# Tuning an antibody against a KTSC domain

The target is a KTSC domain-containing protein from Paenibacillus, possibly just one domain of it. The site combines its N-terminal loop, several strands and a short turn. All structures and binding outcomes here are computed, not measured.

Target sequence: MLVPVESKQIAFCSYNEGESSLYLYYHTGDVAIFSSIGKTDYQSIIDSPNRYDTLMMIMKKSHTCAEIDPNFPELRMD

Starting antibody Fv: VH: EVQLVESGGGLVKPGGSLKLSCAASGFTFSDYGMSWVRQTPEKRLEWVAMINSSGSSIYYPDSVKGRFTISRDNAKNTLYLQMSSLRSEDTAMYYCARDLVIFLFQYWGQGTLVTVSA VL: DIQMTQSPASQSASLGESVTITCLASQTTNGLIAWYQQKPGKSPQLLIYAVDQLEDGVPSRFSGSGSGTKFSFKISSLQAEDFVSYYCQQGDLDSATFGGGTKLEIK

Backbone model:
């Protein structure tokens, strides 16, 4: 089941419980697959009022945000 | 508004070649995956090619693999379909589509007709 | 590739009735399920994506449901403009297939 993610790059996510895999569907036509994602972490994403931010927080455990969204906001240059 | 305008269709003999174009406007073309979908005279819809935004990922069904080549020129906002070794079963209306995500065809052009006959 | 078997191929109905169109996938899907409407002489138009999500501007009398291998598309309270053709479509990660279509005709 596809769940909307409110961002410019990532349109939807889905979860395969048998594989413990998170699927990210991009408007670019790309699909990214991340293994070893617990169901509890996936549930946190879909229950969140800001799914993109929660997705990024959970992915920081084992991945970089640039692997998931290459347009992840850069640090401000002050 | 999103606009997709196909061109390049026509009559071609079996074994021949044809190149289709799709001019895109009303959106940032380089941010989206694109597809070609055809509709046969029997009204069956068939997906025939997909290309991601950068052009690094390309997919074809077995029915056209090795004969059709999808490409894009992001500087010109144009999608292409090079068809070769054409067969009578390739006769169809060919639509350009902007994908919502891979294989979800959100916006479609008006189509360009390809007729393959002796 | 996942094959989509769409039924019925044609259906007659009256204004104000409800109809249901079914698509069966040859194997379990990942939820890349869409339903398209096609008016005569026009290109297909996306109505429903992700099984049950209505595209913007689509009237609420259209709905989608299903899981696994069986997917349904329902039109409640049929209007005159609804008597056209409908297609289901399923995407895999490397391919997409359409159902054979359903022509809806006014009784």
């Amino acid at each position: 089941m596809l769940v909307p993610v409110e961002s410019k790059q990532i349109a939807f996510c889905s979860y395969n419980e048998g594989e413990s895999s998170l699927y990210l569907y991009y408007h670019t036509g790309d699909v990214a697959i991340f293994s070893s994602i617990g169901k509890t972490d996936y549930q946190s994403i879909i229950d969140s009022p800001n799914r993109y931010d929660t997705l990024m927080m959970i992915m920081k455990k084992s991945h970089t945000c640039a692997e998931i969204d290459p347009n992840f906001p850069e640090l401000r240059m002050d | 508004e999103v606009q997709l305008v196909e061109s390049g269709g026509g009559l071609v003999k079996p074994g021949g070649s044809l190149k289709l174009s799709c001019a895109a406007s009303g959106f940032t073309f380089s941010d989206y995956g694109m597809s070609w979908v055809r509709q046969t005279p029997e009204k069956r819809l068939e997906w025939v090619a997909m290309i991601n935004s950068s052009g690094s990922s390309i997919y074809y069904p077995d029915s056209v693999k090795g004969r059709f080549t999808i490409s894009r020129d992001n500087a010109k906002n144009t999608l292409y379909l090079q068809m070769s070794s054409l067969r009578s079963e390739d006769t169809a209306m060919y639509y350009c589509a902007r994908d919502l995500v891979i294989f979800l065809f959100q916006y479609w052009g008006q189509g360009t007709l390809v007729t393959v006959s002796a | 590739d996942i094959q989509m078997t769409q039924s019925p191929a044609s259906q007659s109905a009256s204004l104000g009735e409800s109809v249901t169109i079914t698509c069966l996938a040859s194997q379990t899907t990942n939820g890349l399920i869409a339903w398209y409407q096609q008016k005569p002489g026009k290109s297909p138009q996306l109505l429903i994506y992700a099984v049950d999500q209505l595209e913007d501007g689509v009237p609420s009398r259209f709905s989608g449901s299903g899981s696994g291998t069986k997917f349904s598309f329902k039109i409640s309270s049929l209007q005159a403009e609804d008597f056209v053709s409908y297609y289901c479509q399923q995407g895999d990660l490397d391919s997409a297939t359409f159902g054979g279509g359903t022509k809806l005709e006014i009784k």

Heavy- and light-chain residues carry the prefixes H: and L:, and target residues have none. Numbering is sequential along each chain. Each step mutates the incumbent, the best design so far, and is compared with it.

## CDR-H3 and its neighbours

Imagine changing only H:Val101 to Ser, in CDR-H3. How would affinity compare? It is predicted to be far lower. Valine packs against Phe12, Tyr25 and Tyr26, while serine reaches only Phe12. In this background, losing nonpolar contact with the tyrosines probably accounts for the cost.

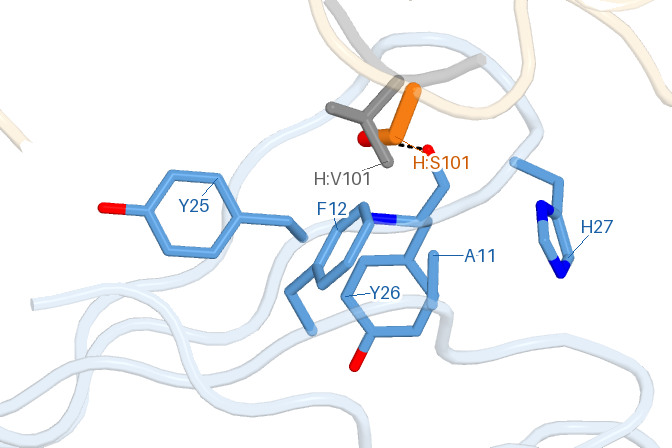
H:Val101 to Ser beside Phe12, Tyr25 and Tyr26, with the old side chain gray, the new one orange and target residues blue. In every panel, a dashed line is a polar contact in that particular model; a bond that most other predictions lack is treated as absent in the text.

What's the verdict on H:Ser57 to Lys, in CDR-H2? Neutral: predicted binding is about the same, and the incumbent stays. Lysine could pair with the acidic Asp30, but it only grazes that residue, as serine does. Elsewhere, H:Val101 loses Tyr26.

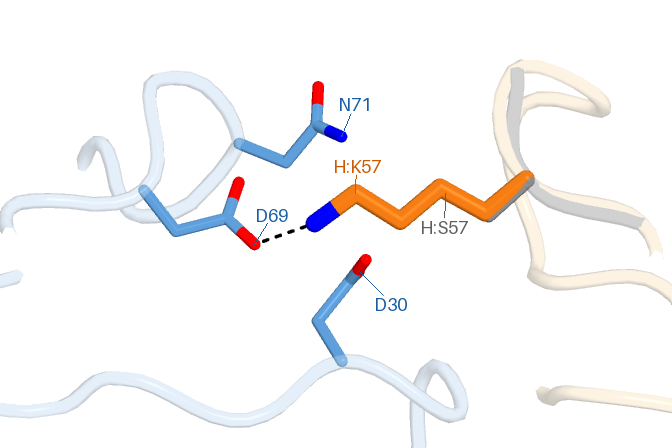
H:Ser57 to Lys with Asp30, Asp69 and Asn71, the old binder overlaid on the new pose.

Do H:Asp99 to Tyr and H:Val101 to Tyr, both in CDR-H3, weaken or strengthen the association? They weaken it greatly in the prediction. The aspartate skims His27 and the valine sits against aromatic rings, but the variant has no reliable pose. Crowding is plausible, though neither mutation can be singled out.

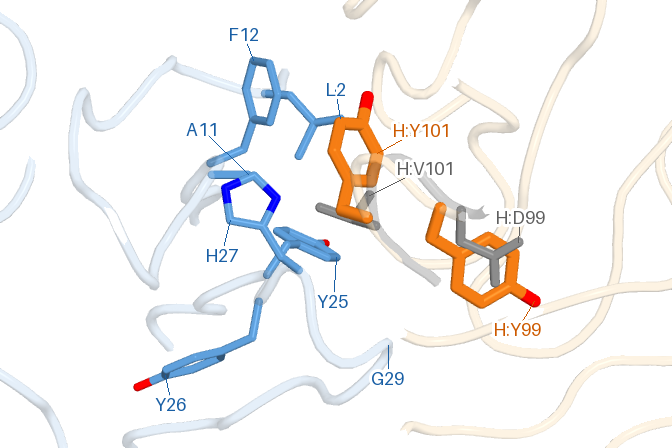
H:Asp99 to Tyr and H:Val101 to Tyr, with Phe12, Tyr25, Tyr26 and His27.

Suppose the only mutation is L:Leu32 to Phe, in CDR-L1. How does affinity compare? Computed affinity is much lower. Leucine lies against Leu2 and Tyr25, whereas the phenylalanine variant cannot be placed with confidence. Both are hydrophobic, so the larger, rigid ring may be the difficulty.

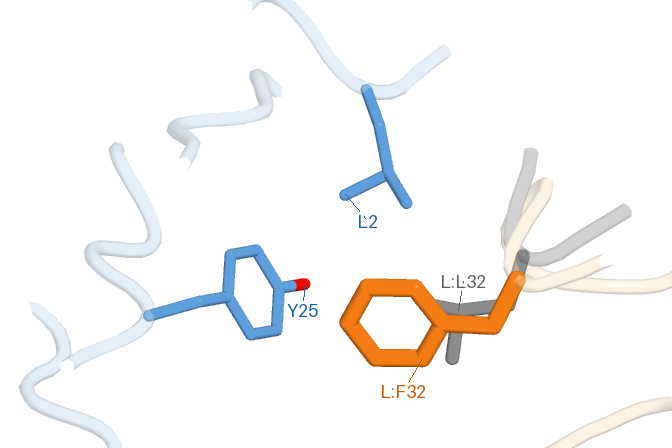
L:Leu32 to Phe with Leu2 and Tyr25.

What's the verdict on H:Asp99 to Asn? Favourable: predicted binding improves, and this becomes the incumbent. Either residue only brushes His27. Nearby, H:Ile102 gains Tyr25 and L:Leu93 gains Tyr23, while H:Val101 loses Tyr26 and H:Ile102 loses Gly29. Removing a charge while keeping the shape may help the loop settle, but direct contact does not explain the gain.

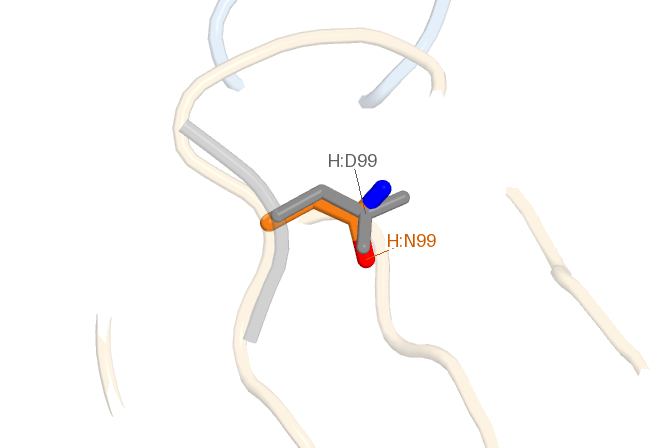
H:Asp99 to Asn, with no target residue near enough to be drawn.

## CDR-H2 and the turn from His27 to Asp30

Do H:Ser57 to His and H:Ile102 to Ala, in CDR-H2 and CDR-H3, weaken or strengthen the association? The model has them weakening it. Histidine turns a glancing contact with Asp30 into a hydrogen bond. However, isoleucine's packing on Tyr25 and Val31 gives way to alanine's faint contact with Tyr26 and Gly29, and L:Ala50 loses Phe12. The lost packing probably outweighs the new bond.

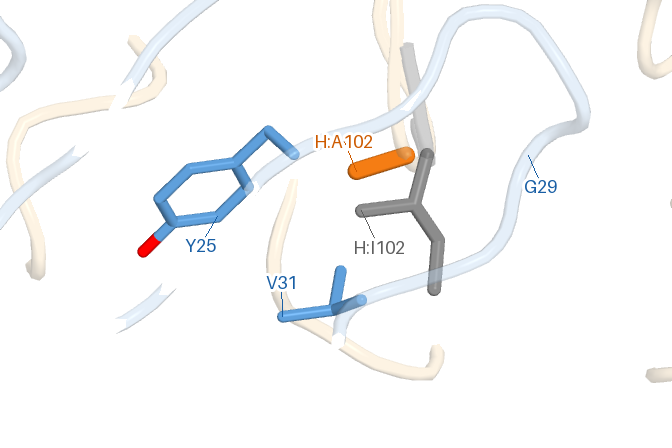
H:Ile102 to Ala with Tyr25, Gly29 and Val31.

Imagine a variant with H:Met50 to Ser and H:Ser53 to Leu, both in CDR-H2. How would affinity compare? It is expected to be far lower. Methionine covers Gly29, which serine no longer holds. Leucine keeps the packing and backbone hydrogen bond that H:Ser53 makes with Thr28. H:Asn52 picks up Gly29, and H:Ile102 loses Tyr25. Glycine leaves room for a long side chain to lie close, so losing methionine is a plausible, though unisolated, cause.

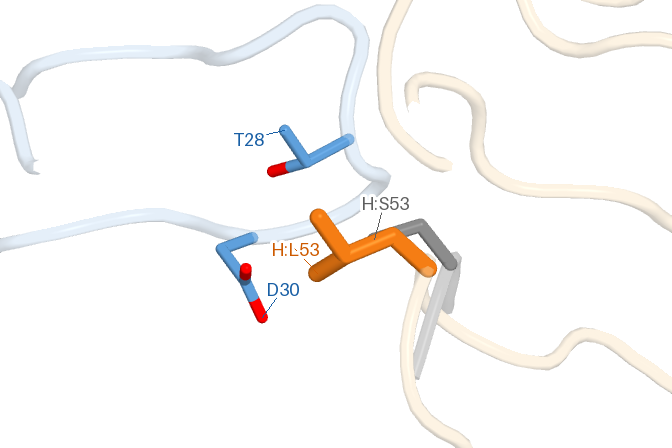
H:Ser53 to Leu with Thr28 and Asp30.

What's the verdict on H:Asn52 to Ser with H:Ser53 to Gln, in the same loop? Unfavourable, with much weaker predicted binding. Asparagine packs against Asp30 and hydrogen-bonds to it, while the shorter serine just skims Thr28 and Asp30. Glutamine preserves the Thr28 contacts, and H:Ile102 again loses Tyr25. The missing bond is a likely contributor, although glutamine's bulk could also matter.

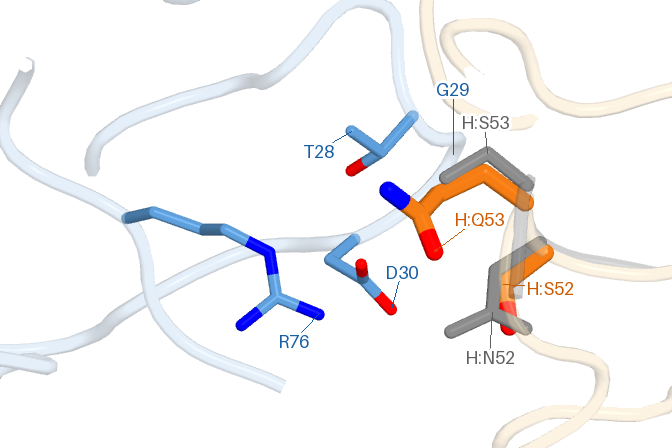
H:Asn52 to Ser and H:Ser53 to Gln, with Thr28, Gly29 and Asp30.

## The surface around Phe12 and Leu2

Does H:Val101 to Tyr alone weaken or strengthen the association? It is predicted to weaken it greatly. Valine's fit against Phe12 and Tyr25 gives way to an uncertain pose. This isolates a mutation tried earlier in a pair and suggests that the space is too tight for a ring.

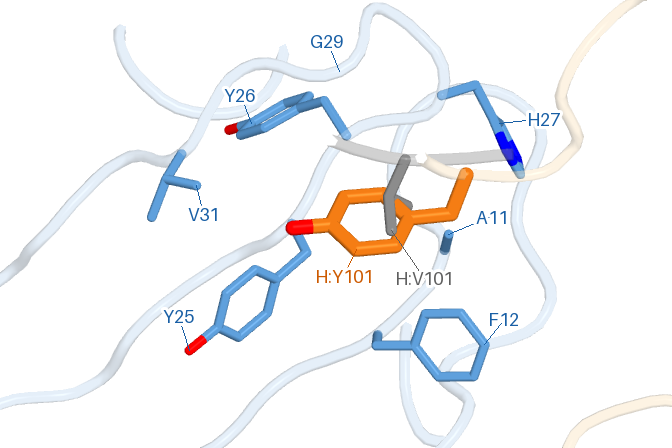
H:Val101 to Tyr with Phe12, Tyr25 and Tyr26.

Picture H:Ser57 to Thr together with H:Leu100 to Tyr, in CDR-H3. How would affinity compare? Modelled affinity is roughly unchanged, so neither is kept. Threonine, like serine, hardly meets Asp30. Tyrosine retains leucine's Phe12 contact and backbone hydrogen bond to His27, and adds packing on Ala11 and His27. Meanwhile L:Leu32 loses Tyr25 and L:Leu93 loses Tyr23, perhaps cancelling the benefit.

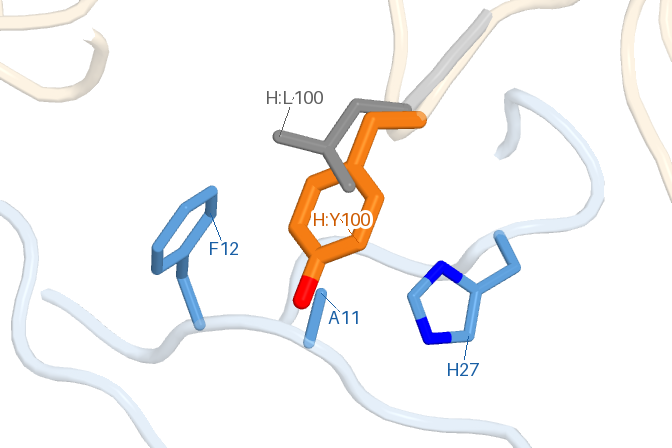
H:Leu100 to Tyr with Ala11, Phe12 and His27.

What's the verdict on H:Val101 to Ser with L:Leu32 to Ser? Favourable: computed binding improves, and both join H:Asn99 in the incumbent. H:Ser101 keeps Phe12, and L:Ser32 only grazes Leu2. Both positions lose Tyr25, as does H:Ile102, while H:Leu104 gains Phe12. The smaller residues may let the loops reseat, but the contacts explain little. H:Val101 to Ser was costly in the starting design, so its effect appears to depend on its surroundings.

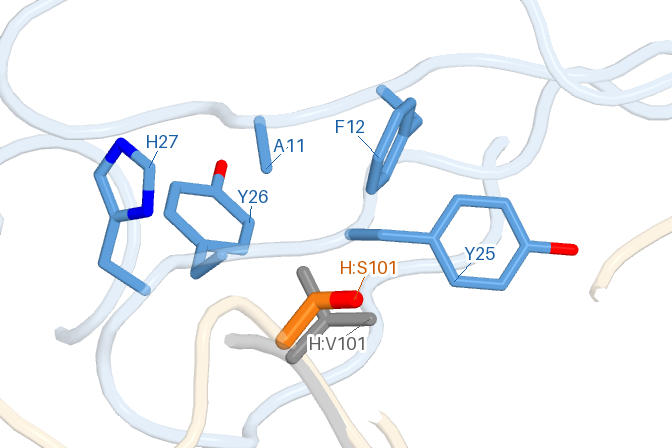
H:Val101 to Ser with Phe12, Tyr25 and Tyr26.

Do H:Leu100 to Tyr and the framework mutation L:Tyr49 to Lys weaken or strengthen the association? They are predicted to strengthen it, and both are carried forward. The new tyrosine again spreads over Ala11, Phe12 and His27. Lysine, with its long hydrocarbon stem, keeps the old tyrosine's packing on Phe12. L:Gln53 gains a hydrogen bond to the Leu2 backbone, and H:Asn52 gains packing on Asp30. Since H:Tyr100 brought no net gain with its earlier partner, the credit belongs to the combination in this background.

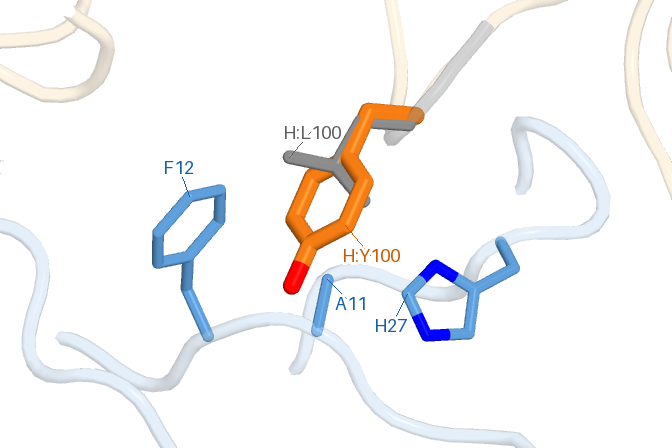
H:Leu100 to Tyr with Ala11, Phe12 and His27.

Imagine H:Tyr100 to Ser combined with L:Ser32 to Val. How would affinity compare? The prediction is far lower affinity. Serine keeps the backbone bond to His27 but none of the ring's packing, while valine makes firmer contact with Leu2. The L:Gln53 bond to Leu2 disappears, along with H:Asn52's packing on Asp30 and L:Leu93's on Tyr23. Uncovering Phe12 and its neighbours probably costs more than valine returns.

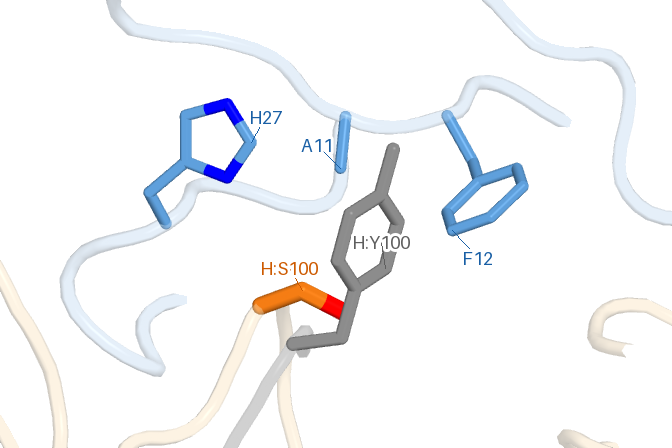
H:Tyr100 to Ser with Ala11, Phe12 and His27.

## The surrounding loops

What's the verdict on H:Asp31 to Thr, in CDR-H1, with H:Ile102 to Thr? Unfavourable, with weaker modelled binding. H:Thr31 stays at the fringe of His27 and Thr28, like the aspartate. H:Thr102 keeps isoleucine's Val31 contact and adds a hydrogen bond to the Gly29 backbone, but L:Gln53 loses its bond to Leu2. Together with the alanine variant, this hints that hydrophobic bulk suits the position, though neither was tested alone.

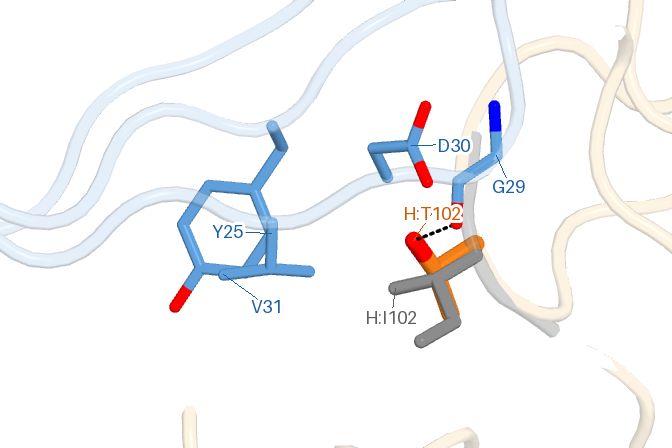
H:Ile102 to Thr with Tyr25, Gly29 and Val31.

Does L:Ser32 to Leu weaken or strengthen the association? Neither, by the prediction, so serine stays. The restored leucine packs on Leu2, H:Ile102 regains Tyr25 and L:Gln53 gains Phe12, but L:Ala50 loses Leu2 and L:Leu93 loses Tyr23. These shifts seem to balance. H:Ser101 evidently can coexist with L:Leu32 here, so the serine on the light chain is not essential to accommodating it.

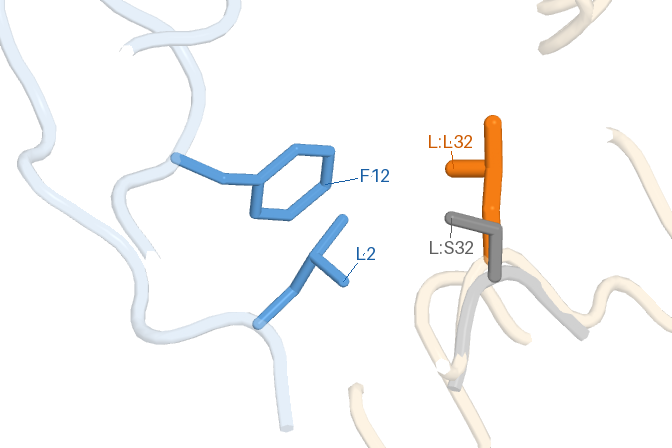
L:Ser32 to Leu with Leu2 and Phe12.

Suppose the mutations are H:Ser53 to Glu and, in CDR-L3, L:Leu93 to Ile. How does affinity compare? Predicted affinity is much lower. The binder takes a different pose. Glutamate leaves Thr28 for packing and hydrogen bonds along Gly38, Lys39 and Thr40, close to the like-charged Asp41. Isoleucine gives up leucine's Tyr23 and Val31 contacts and merely brushes Met57. Either mutation could be disrupting the original fit.

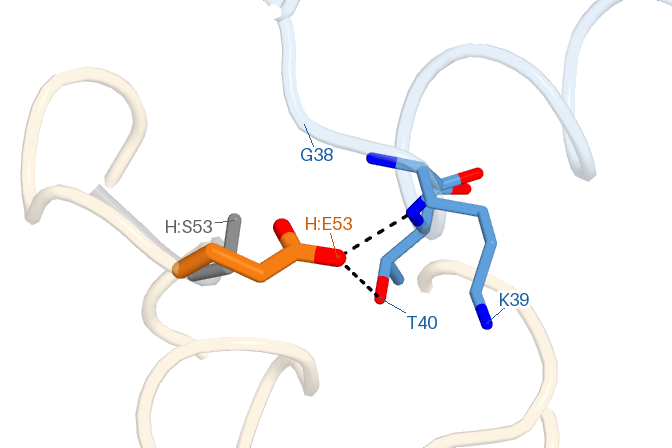
H:Ser53 to Glu with Gly38, Lys39 and Thr40, the old binder overlaid on the new pose.

What's the verdict on H:Tyr100 to Arg with L:Ser32 to Gly? Unfavourable: computed binding is far weaker. Tyrosine covers Ala11, Phe12 and His27 and serine skims Leu2, but the variant has no dependable pose. A charged arginine may suit this largely nonpolar patch poorly, and glycine may loosen CDR-L1.

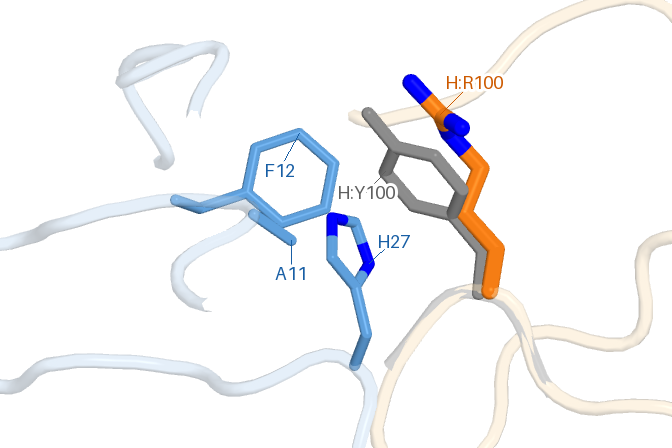
H:Tyr100 to Arg with Ala11, Phe12 and His27, the variant overlaid on the earlier design's pose.

Does L:Gly31 to Trp, in CDR-L1, weaken or strengthen the association? It is expected to weaken it. Glycine lightly touches Leu2, while tryptophan finds no steady contact. L:Ser32 moves onto Leu2, but L:Ala50 and L:Gln53 lose their contacts with it, and L:Leu93 loses Tyr23. The large ring may shift the light chain without adding any grip.

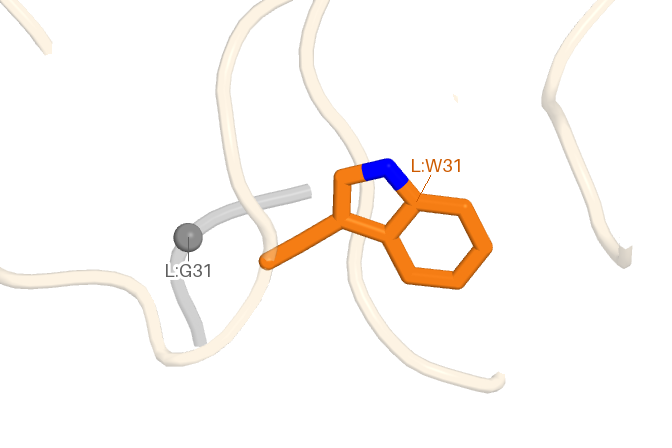
L:Gly31 to Trp, with no target residue near enough to be drawn.

## The whole interface

The best design carries H:Asp99 to Asn, H:Leu100 to Tyr, H:Val101 to Ser, L:Leu32 to Ser and L:Tyr49 to Lys. It is predicted to bind far better than the start, with a confidently modelled interface.

Final sequence: VH: EVQLVESGGGLVKPGGSLKLSCAASGFTFSDYGMSWVRQTPEKRLEWVAMINSSGSSIYYPDSVKGRFTISRDNAKNTLYLQMSSLRSEDTAMYYCARNYSIFLFQYWGQGTLVTVSA VL: DIQMTQSPASQSASLGESVTITCLASQTTNGSIAWYQQKPGKSPQLLIKAVDQLEDGVPSRFSGSGSGTKFSFKISSLQAEDFVSYYCQQGDLDSATFGGGTKLEIK

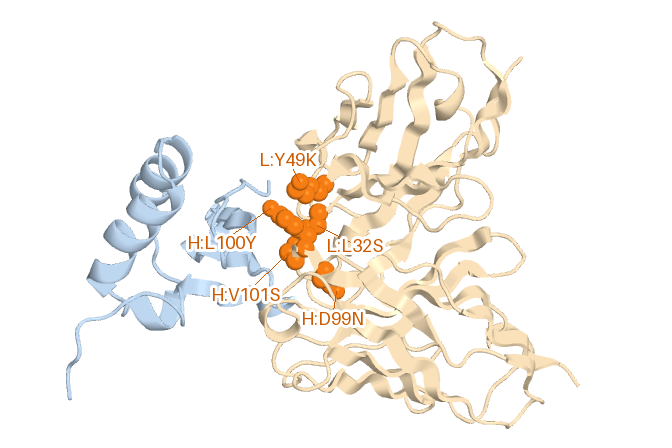
The final complex, with the target pale blue, the binder pale orange and the mutated side chains as orange spheres.

The predictions favor surrounding Phe12, here with H:Tyr100, H:Ser101, H:Leu104, L:Lys49 and L:Ala50. That means a large, uncharged side chain at H:100 and a small one at H:101, with neutral asparagine preferred to aspartate at H:99. They also favor hydrophobic cover for Val31 and Tyr23, from H:Ile102 and L:Leu93.

At the turn, the favored design keeps backbone hydrogen bonds from H:Gly33, H:Ser53 and H:Tyr100, with H:Tyr32 against His27, H:Met50 over Gly29 and the amide of H:Asn52 bonded to Asp30. L:Gln53 holds the N-terminal loop at Leu2 and Pro4. L:32 accepts serine or leucine, and H:57 shows no clear preference.

The predictions argue against aromatic rings at H:101, L:31 and L:32. Less certainly, because these mutations came in pairs, they disfavor shrinking H:50, H:52, H:100 or H:102, and enlarging H:53. A new hydrogen bond does not appear to make up for disturbed packing, and a mutation's value can change with its background.